A histidine, set in a helix just beyond a loop bearing phenylalanine and lysine, marked the site on the target, magnesium-dependent phosphatase 1 from flowering plants. The binder was a 118-residue nanobody. All structures and binding outcomes described here were predicted by computation, and none was measured.

Target sequence: MGDERVKAEALQILGLFQVLPRLVVFDLDYTLWPFYCECRSKRDSPSLFKHARGIMYALKEKGIDMAIASRSPTPDIARVFLDKLELQSMFVAQVTRNSVHLG

Starting binder: QVQLVESGGGLVQPGGSLRLSCVASGFTFDGYLDNWFRQAPGKEREFVAGVDSEDDDTYYADSVKGRFTVSRDDAKNTVYLQMNSLKPEDTGVYYCKRFVLNSFKTLWGQGTQVTVSS

The predicted pose of the binder on its target:
Amino acid sequence: MGDERVKAEALQILGLFQVLPRLVVFDLDYTLWPFYCECRSKRDSPSLFKHARGIMYALKEKGIDMAIASRSPTPDIARVFLDKLELQSMFVAQVTRNSVHLG
Amino acid sequence: QVQLVESGGGLVQPGGSLRLSCVASGFTFDGYLDNWFRQAPGKEREFVAGVDSEDDDTYYADSVKGRFTVSRDDAKNTVYLQMNSLKPEDTGVYYCKRFVLNSFKTLWGQGTQVTVSS
């Protein structure tokens, strides 16, 4: 699957740094997935961009924390989608419009 | 340090064409998504087009499908937006957006103005 190839490429890039960050912050809409959450239903089956999961696996393998900072007006839909994609445990915090969630 | 610089904007008549460029300087992770957004006066930024560099899949807003084409030139670290059949509704500041692993954050360019007016 493309996830393992992307993970390997990301690990090679991370290996170029003498010092890695402790935290990487992601946006959601059109960064991890190709849509706006507010244009979706909680009943939808979401998918990520093909590069996203492999990159997150590489960061996790290197012990780098990940957090979400999203300007989405529908953070409830975003959280449902993260659950469906089995990504909730990947993030230590989720900062959205008018809220902060720690994982 | 990584910077994104858009260029290629201008004034064009309806039905005309423009080609925008987004050049990334510095270290970049070329496996990432390159997106174009636009913002009309008084409106929020909206997605226009994007390309996933892993498999060159492209994504388009419904309003631009069939008229705009996004592409990449990895050798120049540049993403292009070819805009054909331009309409007044396409007027706005066009921004490129990229997540760059070696900067560990999402980057935005400064924007380039596109004006479609008769």

Residues were numbered sequentially along each chain, without an antibody numbering scheme. Each step mutated the reference, meaning the best design so far, and was compared with it.

## Step 1: positions 35 and 97

The binder received phenylalanine in place of Asn35 (CDR1) and isoleucine in place of Lys97 (CDR3), which had hydrogen-bonded to the target's Tyr30 backbone and Thr31, respectively. Compared with the reference, the pair produced looser predicted binding and was discarded. No reliable complex emerged, perhaps because neither side chain could replace those bonds.

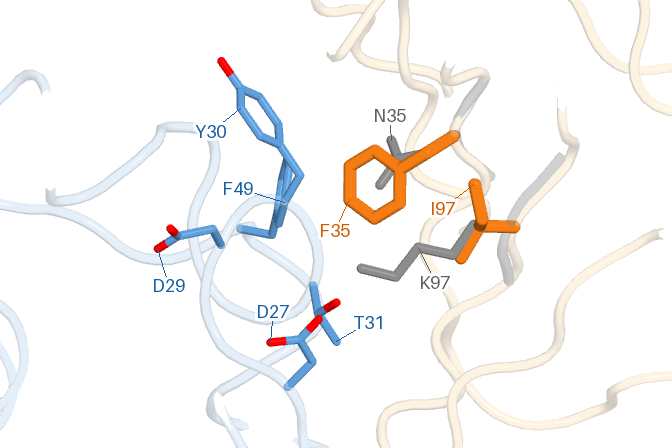
Binder Phe35 and Ile97 overlaid on the reference pose near target Tyr30 and Thr31, with old side chains gray, new ones orange and target residues blue. The close-ups each come from a single predicted structure, whose polar contacts are dashed; the text goes by what most predictions agree on, which may be fewer bonds.

## Step 2: positions 52, 97 and 104

Arginine was put in place of Asp52 (CDR2), asparagine in place of Lys97 and methionine in place of Phe104 (CDR3). Asp52 had hydrogen-bonded to the target's His51 and Lys50 backbone, Lys97 to Thr31, and Phe104 had rested against target Leu14, Phe17, Pro21 and Val24. With these mutations, the binder was expected to bind less avidly, and the reference stood. Its placement was uncertain, and no single mutation could be blamed.

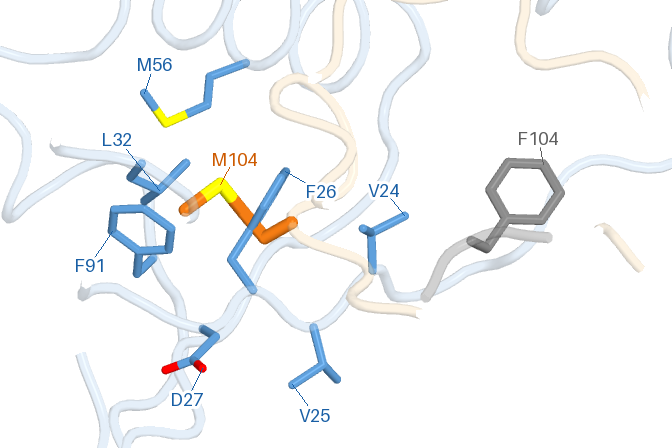
Binder Met104 overlaid on the reference pose near target Val24 and Phe26.

## Step 3: position 52

Threonine in place of Asp52 removed the carboxylate from beside target Lys50 and His51. When it was introduced, predicted binding improved, and the variant became the reference. Thr52 only grazed target Phe49, and binder Asp55 stopped packing against Lys50. New contacts did not explain the gain; a partly buried charge may have cost more than its hydrogen bonds repaid.

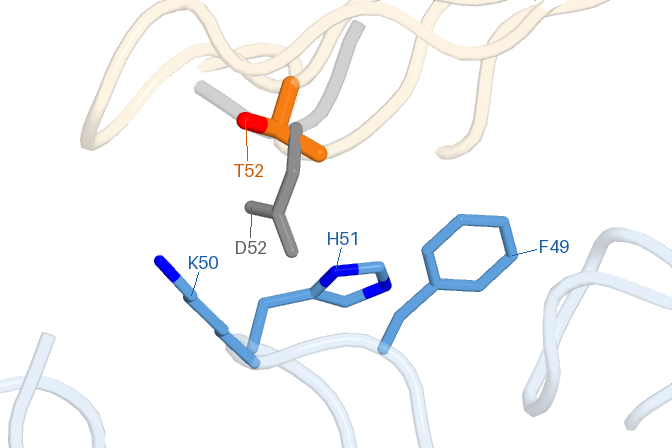
Binder Thr52 near target Phe49, Lys50 and His51.

## Step 4: positions 52 and 59

CDR2 received tryptophan in place of Thr52, which had grazed target Phe49, and histidine in place of Tyr59, which had packed against Pro34 and Phe49. The change hurt predicted binding severely and was dropped. No dependable structure was obtained to separate the two effects.

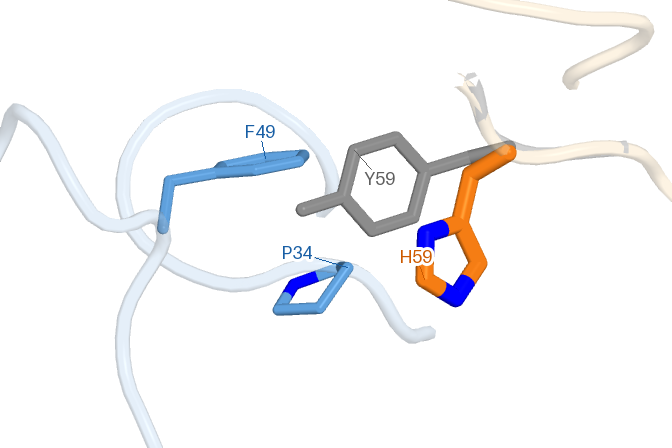
Binder His59 overlaid on the reference pose near target Pro34 and Phe49.

## Step 5: positions 52, 100 and 103

Tryptophan in place of Thr52, beside target Phe49, was combined with glycine in place of both Val100 and Ser103, CDR3 residues without persistent target contacts. This variant showed a loss of predicted affinity and was not kept. Its binding mode was unresolved, leaving the cause open.

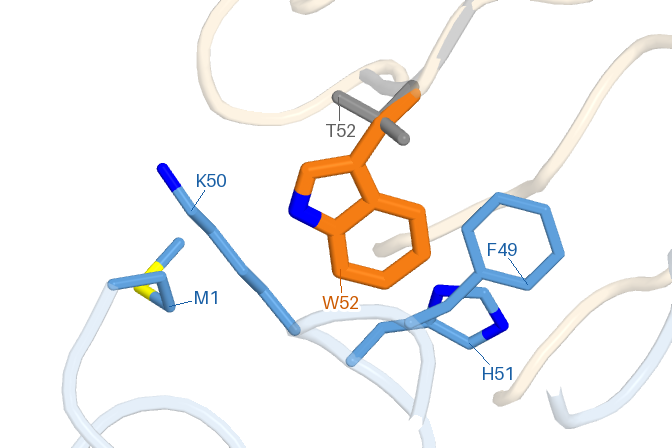
Binder Trp52 overlaid on the reference pose near target Phe49, Lys50 and His51.

## Step 6: position 59

Glycine in place of Tyr59 removed the ring that lay against target Pro34 and Phe49. Relative to the reference, it produced much looser modelled binding and was rejected. No reliable pose remained, suggesting that CDR2 needed a side chain covering this nonpolar patch.

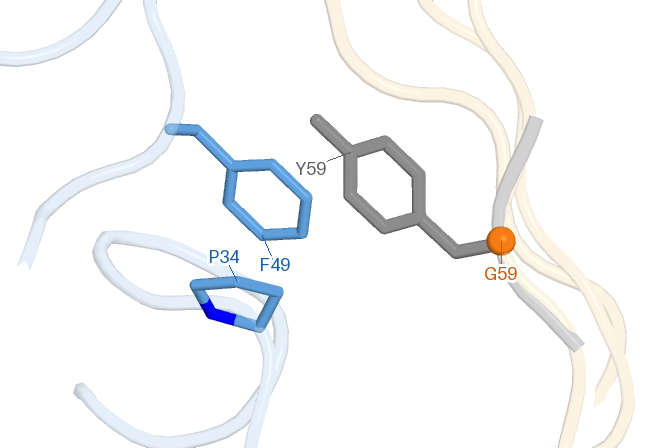
Binder Gly59 overlaid on the reference pose near target Pro34 and Phe49.

## Step 7: positions 54, 99 and 103

The binder received leucine in place of Glu54, tryptophan in place of Phe99 and glycine in place of Ser103. Glu54 had touched target Met1, Phe99 had packed against Phe26 and Ile55, and Ser103 had no stable partner. With all three, the binder was predicted to bind more avidly and became the reference.

Leu54 met target Val6, Trp99 added Thr31 to its predecessor's partners, Gly103 brushed Phe17, and binder Asp57 gained packing against Lys50. Removing an acid near target Glu9 and enlarging the aromatic surface were both plausible contributions, but neither was isolated.

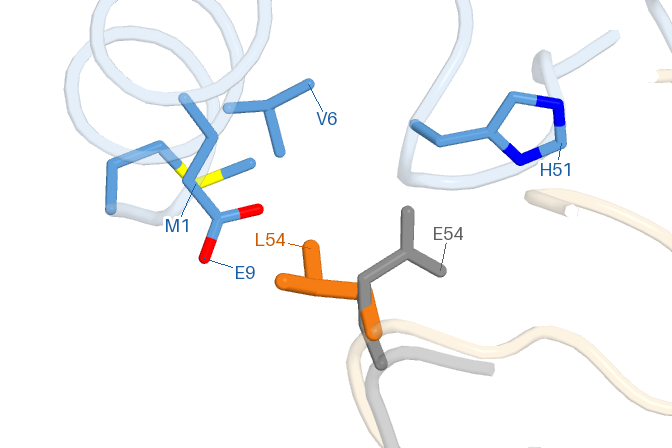
Binder Leu54 near target Met1, Val6, Glu9 and His51.

## Step 8: position 52

Tryptophan in place of Thr52, which lightly touched target Phe49 and His51, was tested alone. On its introduction, computed binding weakened, and threonine stayed. The indole packed against both residues, and binder Asp55 gained a hydrogen bond to His51. However, binder Tyr32, Leu54 and Leu101 lost contact with target His51, Val6 and Ala10, respectively. In this background, the bulky ring apparently fitted at its neighbors' expense.

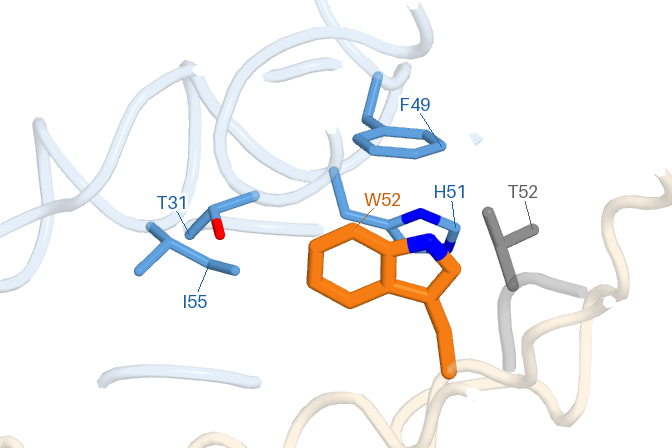
Binder Trp52 near target Phe49, His51 and Ile55.

## Step 9: position 52

Alanine in place of Thr52 shortened the side chain beside target Phe49 and His51. The change was about neutral for predicted binding, so the reference remained. Ala52 made no lasting contact, implying that threonine's light touch had contributed little.

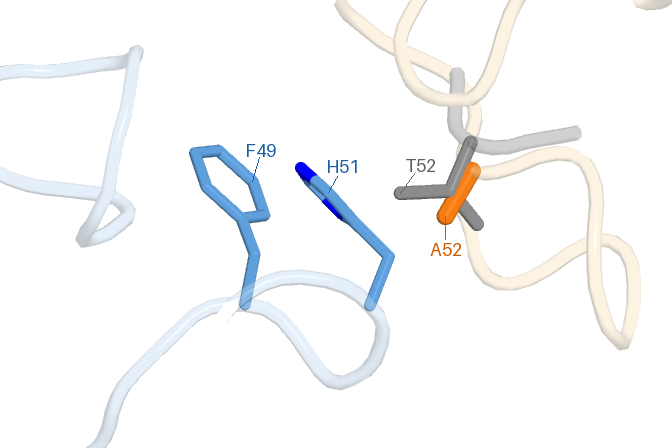
Binder Ala52 near target Phe49 and His51.

## Step 10: position 55

Asparagine was put in place of Asp55, a CDR2 residue salt-bridged to target Lys50. The variant lost predicted affinity and was set aside. Asn55 had no consistent partner. Because the two side chains are similar in size, the negative charge was probably what mattered.

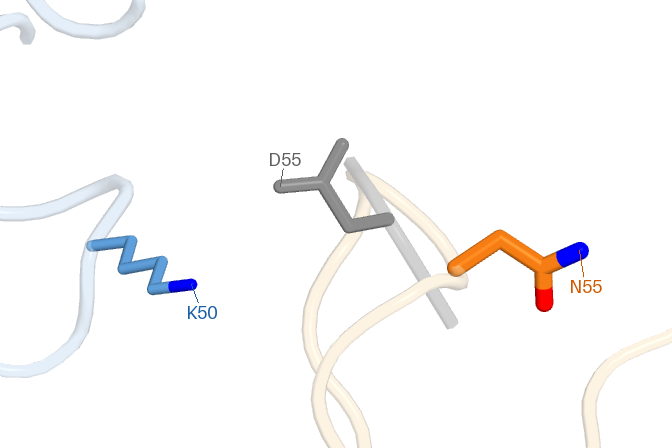
Binder Asn55 near target Lys50.

## Step 11: positions 52, 103 and 106

Aspartate was placed at two sites, in place of Thr52 and Gly103, with valine in place of Thr106. Thr52 had skimmed target Phe49 and His51, Gly103 had skimmed Phe17, and Thr106 had no steady contact. Against the reference, the set produced far looser predicted binding and was discarded. The pose was uncertain; charges beside aromatic surfaces may have been costly, although the mutations were not separated.

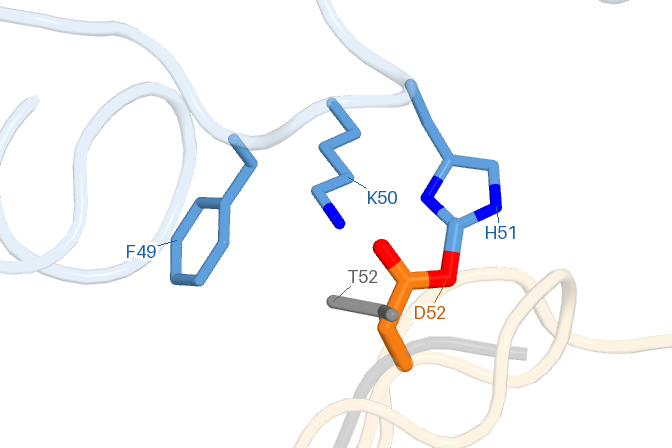
Binder Asp52 near target Phe49, Lys50 and His51.

## Step 12: positions 54 and 104

The binder received lysine in place of Leu54, which contacted target Val6, and arginine in place of Phe104, which lay among Leu14, Phe17, Pro21, Val24 and Leu59. With these mutations, it was expected to bind much less avidly, and neither was retained. No credible complex formed in the model. Both charges faced nonpolar surfaces, so either could have been responsible.

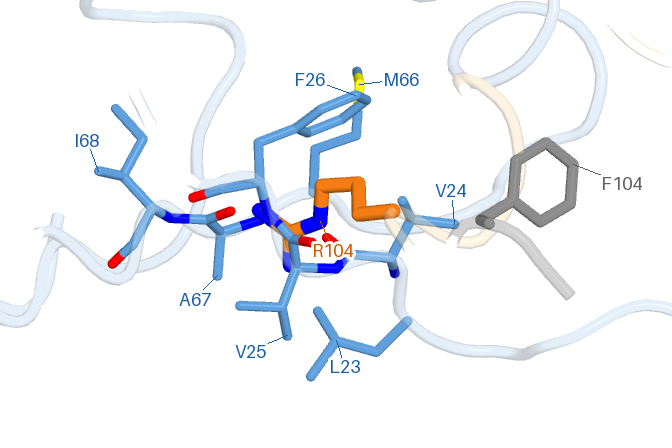
Binder Arg104 overlaid on the reference pose near target Leu23, Val24 and Phe26.

## Step 13: position 32

Serine in place of Tyr32 removed a CDR1 ring that packed against target Ile13, His51 and Ile55. When it was introduced, predicted binding weakened, and tyrosine stayed. Ser32 made no persistent contact and was presumably too short to reach those helices.

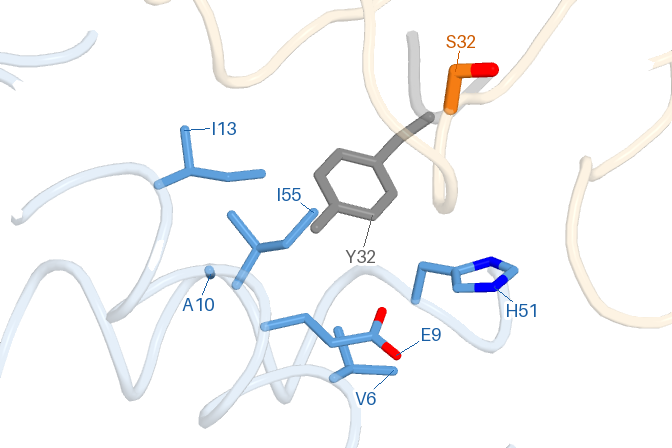
Binder Ser32 near target Ile13, His51 and Ile55.

## Step 14: positions 52 and 100

Tryptophan in place of Thr52, which grazed target Phe49 and His51, was paired with glycine in place of Val100, which had no steady contact. The change helped predicted binding and was adopted.

The binder shifted. Trp52 packed against target Phe49, His51 and Ile55 and hydrogen-bonded to His51, which also gained contacts with binder Asp55 and Asp57. Binder Tyr32, Leu33 and Leu54 lost contact with His51, Phe49 and Val6, respectively. Gly100 still had no partner, yet it alone distinguished this variant from that of step 8, so a more flexible CDR3 may have let the indole settle. The same pair had fared poorly in step 5, before Leu54 and Trp99 were present.

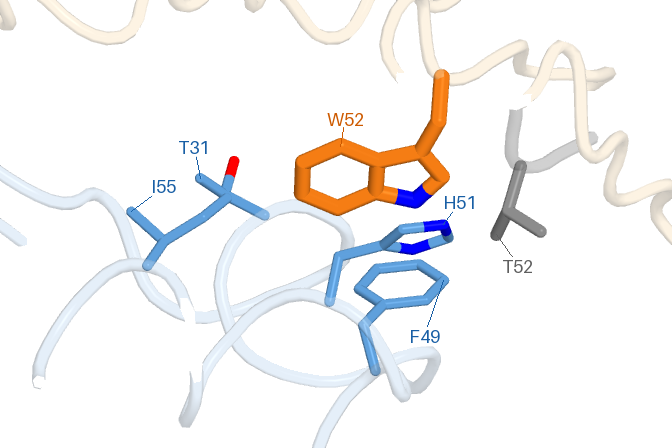
Binder Trp52 near target Thr31, Phe49, His51 and Ile55.

## Step 15: position 59

Histidine was put in place of Tyr59, which now packed only against target Phe49. This variant gained predicted affinity and became the reference. His59 kept that contact, while binder Trp99 gained packing against target Ile55. Unlike glycine, histidine preserved a ring, and its smaller size may have suited the shifted pose. The contrast with step 4 again pointed to a dependence on background.

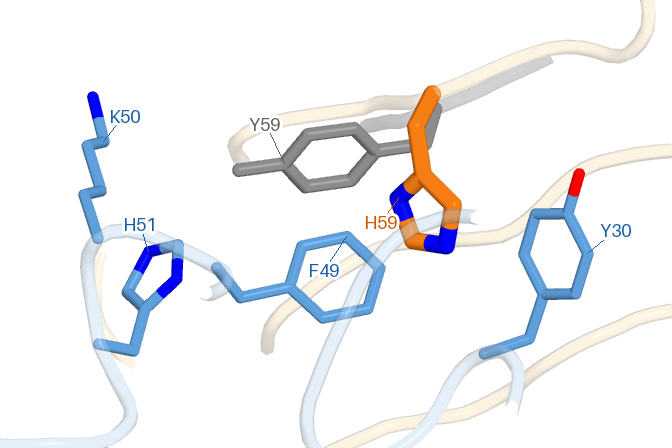
Binder His59 near target Tyr30, Phe49, Lys50 and His51.

## Step 16: position 32

Aspartate was put in place of Tyr32, whose partners were now target Ile13 and Ile55. Compared with the reference, it produced roughly equivalent predicted binding and was not adopted. Asp32 only brushed Ile13, and binder Trp99 lost Ile55, but Leu101 and Phe104 gained contacts with target Leu59 and Pro21. Tyrosine may have mattered less than in step 13, having since lost its His51 contact.

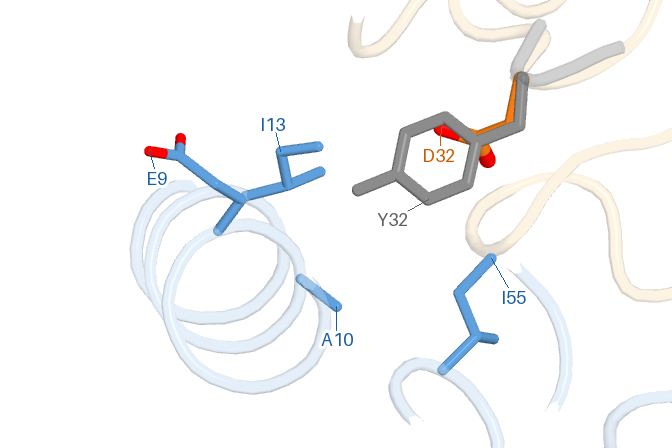
Binder Asp32 near target Glu9, Ile13 and Ile55.

## Step 17: position 32

Isoleucine in place of Tyr32 offered a branched aliphatic side chain to target Ile13 and Ile55. With it, the binder was predicted to bind more avidly, and the mutation was kept. Ile32 touched both residues only lightly. Binder Phe29 and Asp30 gained packing against target Phe17, and Leu101 against Leu59, while Leu54 lost contact with Glu9. The benefit was probably indirect, with a compact nonpolar residue letting its neighbors approach.

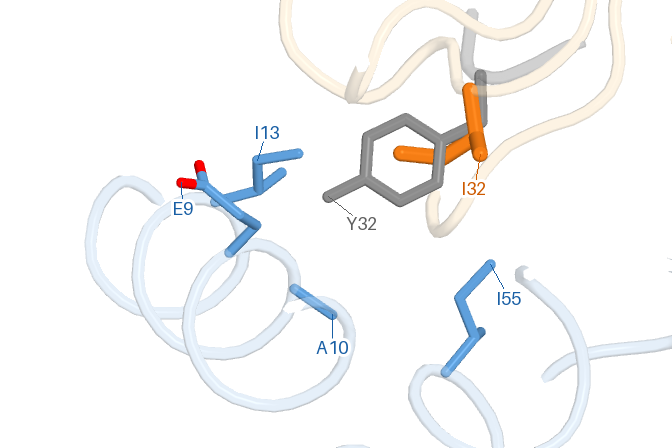
Binder Ile32 near target Ala10, Ile13 and Ile55.

## The resulting design and the site's preferences

The step 17 design was the best overall, with a confidently modelled interface and far stronger predicted binding than the start. It carried Ile32, Trp52, Leu54, His59, Trp99, Gly100 and Gly103.

Final binder: QVQLVESGGGLVQPGGSLRLSCVASGFTFDGILDNWFRQAPGKEREFVAGVWSLDDDTHYADSVKGRFTVSRDDAKNTVYLQMNSLKPEDTGVYYCKRWGLNGFKTLWGQGTQVTVSS

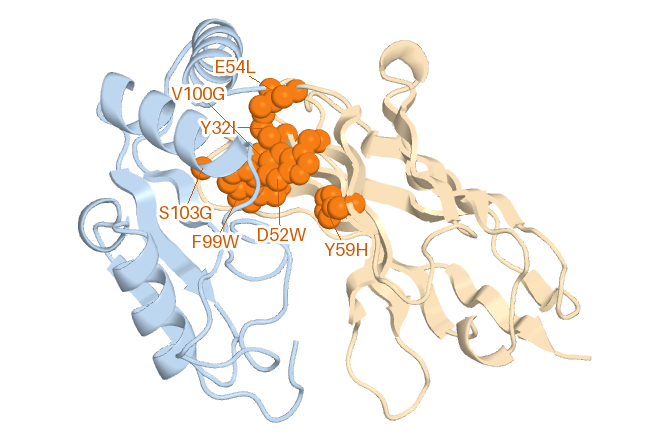
The final complex, with the target pale blue, the binder pale orange and side chains differing from the start shown as orange spheres.

Around target Phe49, Lys50 and His51, the predictions favored rings at binder positions 52 and 59 and an acid at 55, with Asp57 forming a second salt bridge to Lys50. Tryptophan at 52 was favored only alongside Gly100 in the background containing Leu54 and Trp99.

The target's hydrophobic helix and strand surfaces were matched by nonpolar binder residues: Trp99 against Phe26 and Ile55, Leu101 against Ile13, Leu14 and Leu59, Phe29 against Leu16 and Phe17, and compact Ile32 and Leu54 near Ile55. Binder Trp99 and Gly103 also hydrogen-bonded to the Val25 backbone. At the neighboring loop, binder Asn35 bonded to the Tyr30 backbone, Lys97 paired with Asp27, and framework Phe47 covered Tyr30 and Tyr36.

The predictions disfavored glycine at binder position 59, neutralizing Asp55, aspartate at 52 and, while tyrosine still reached His51, serine at 32. Less certainly, since these were tested only in combination, they argued against replacing Asn35, Lys97 or Phe104, and against placing charges on the hydrophobic surface through positions 54, 103 and 104.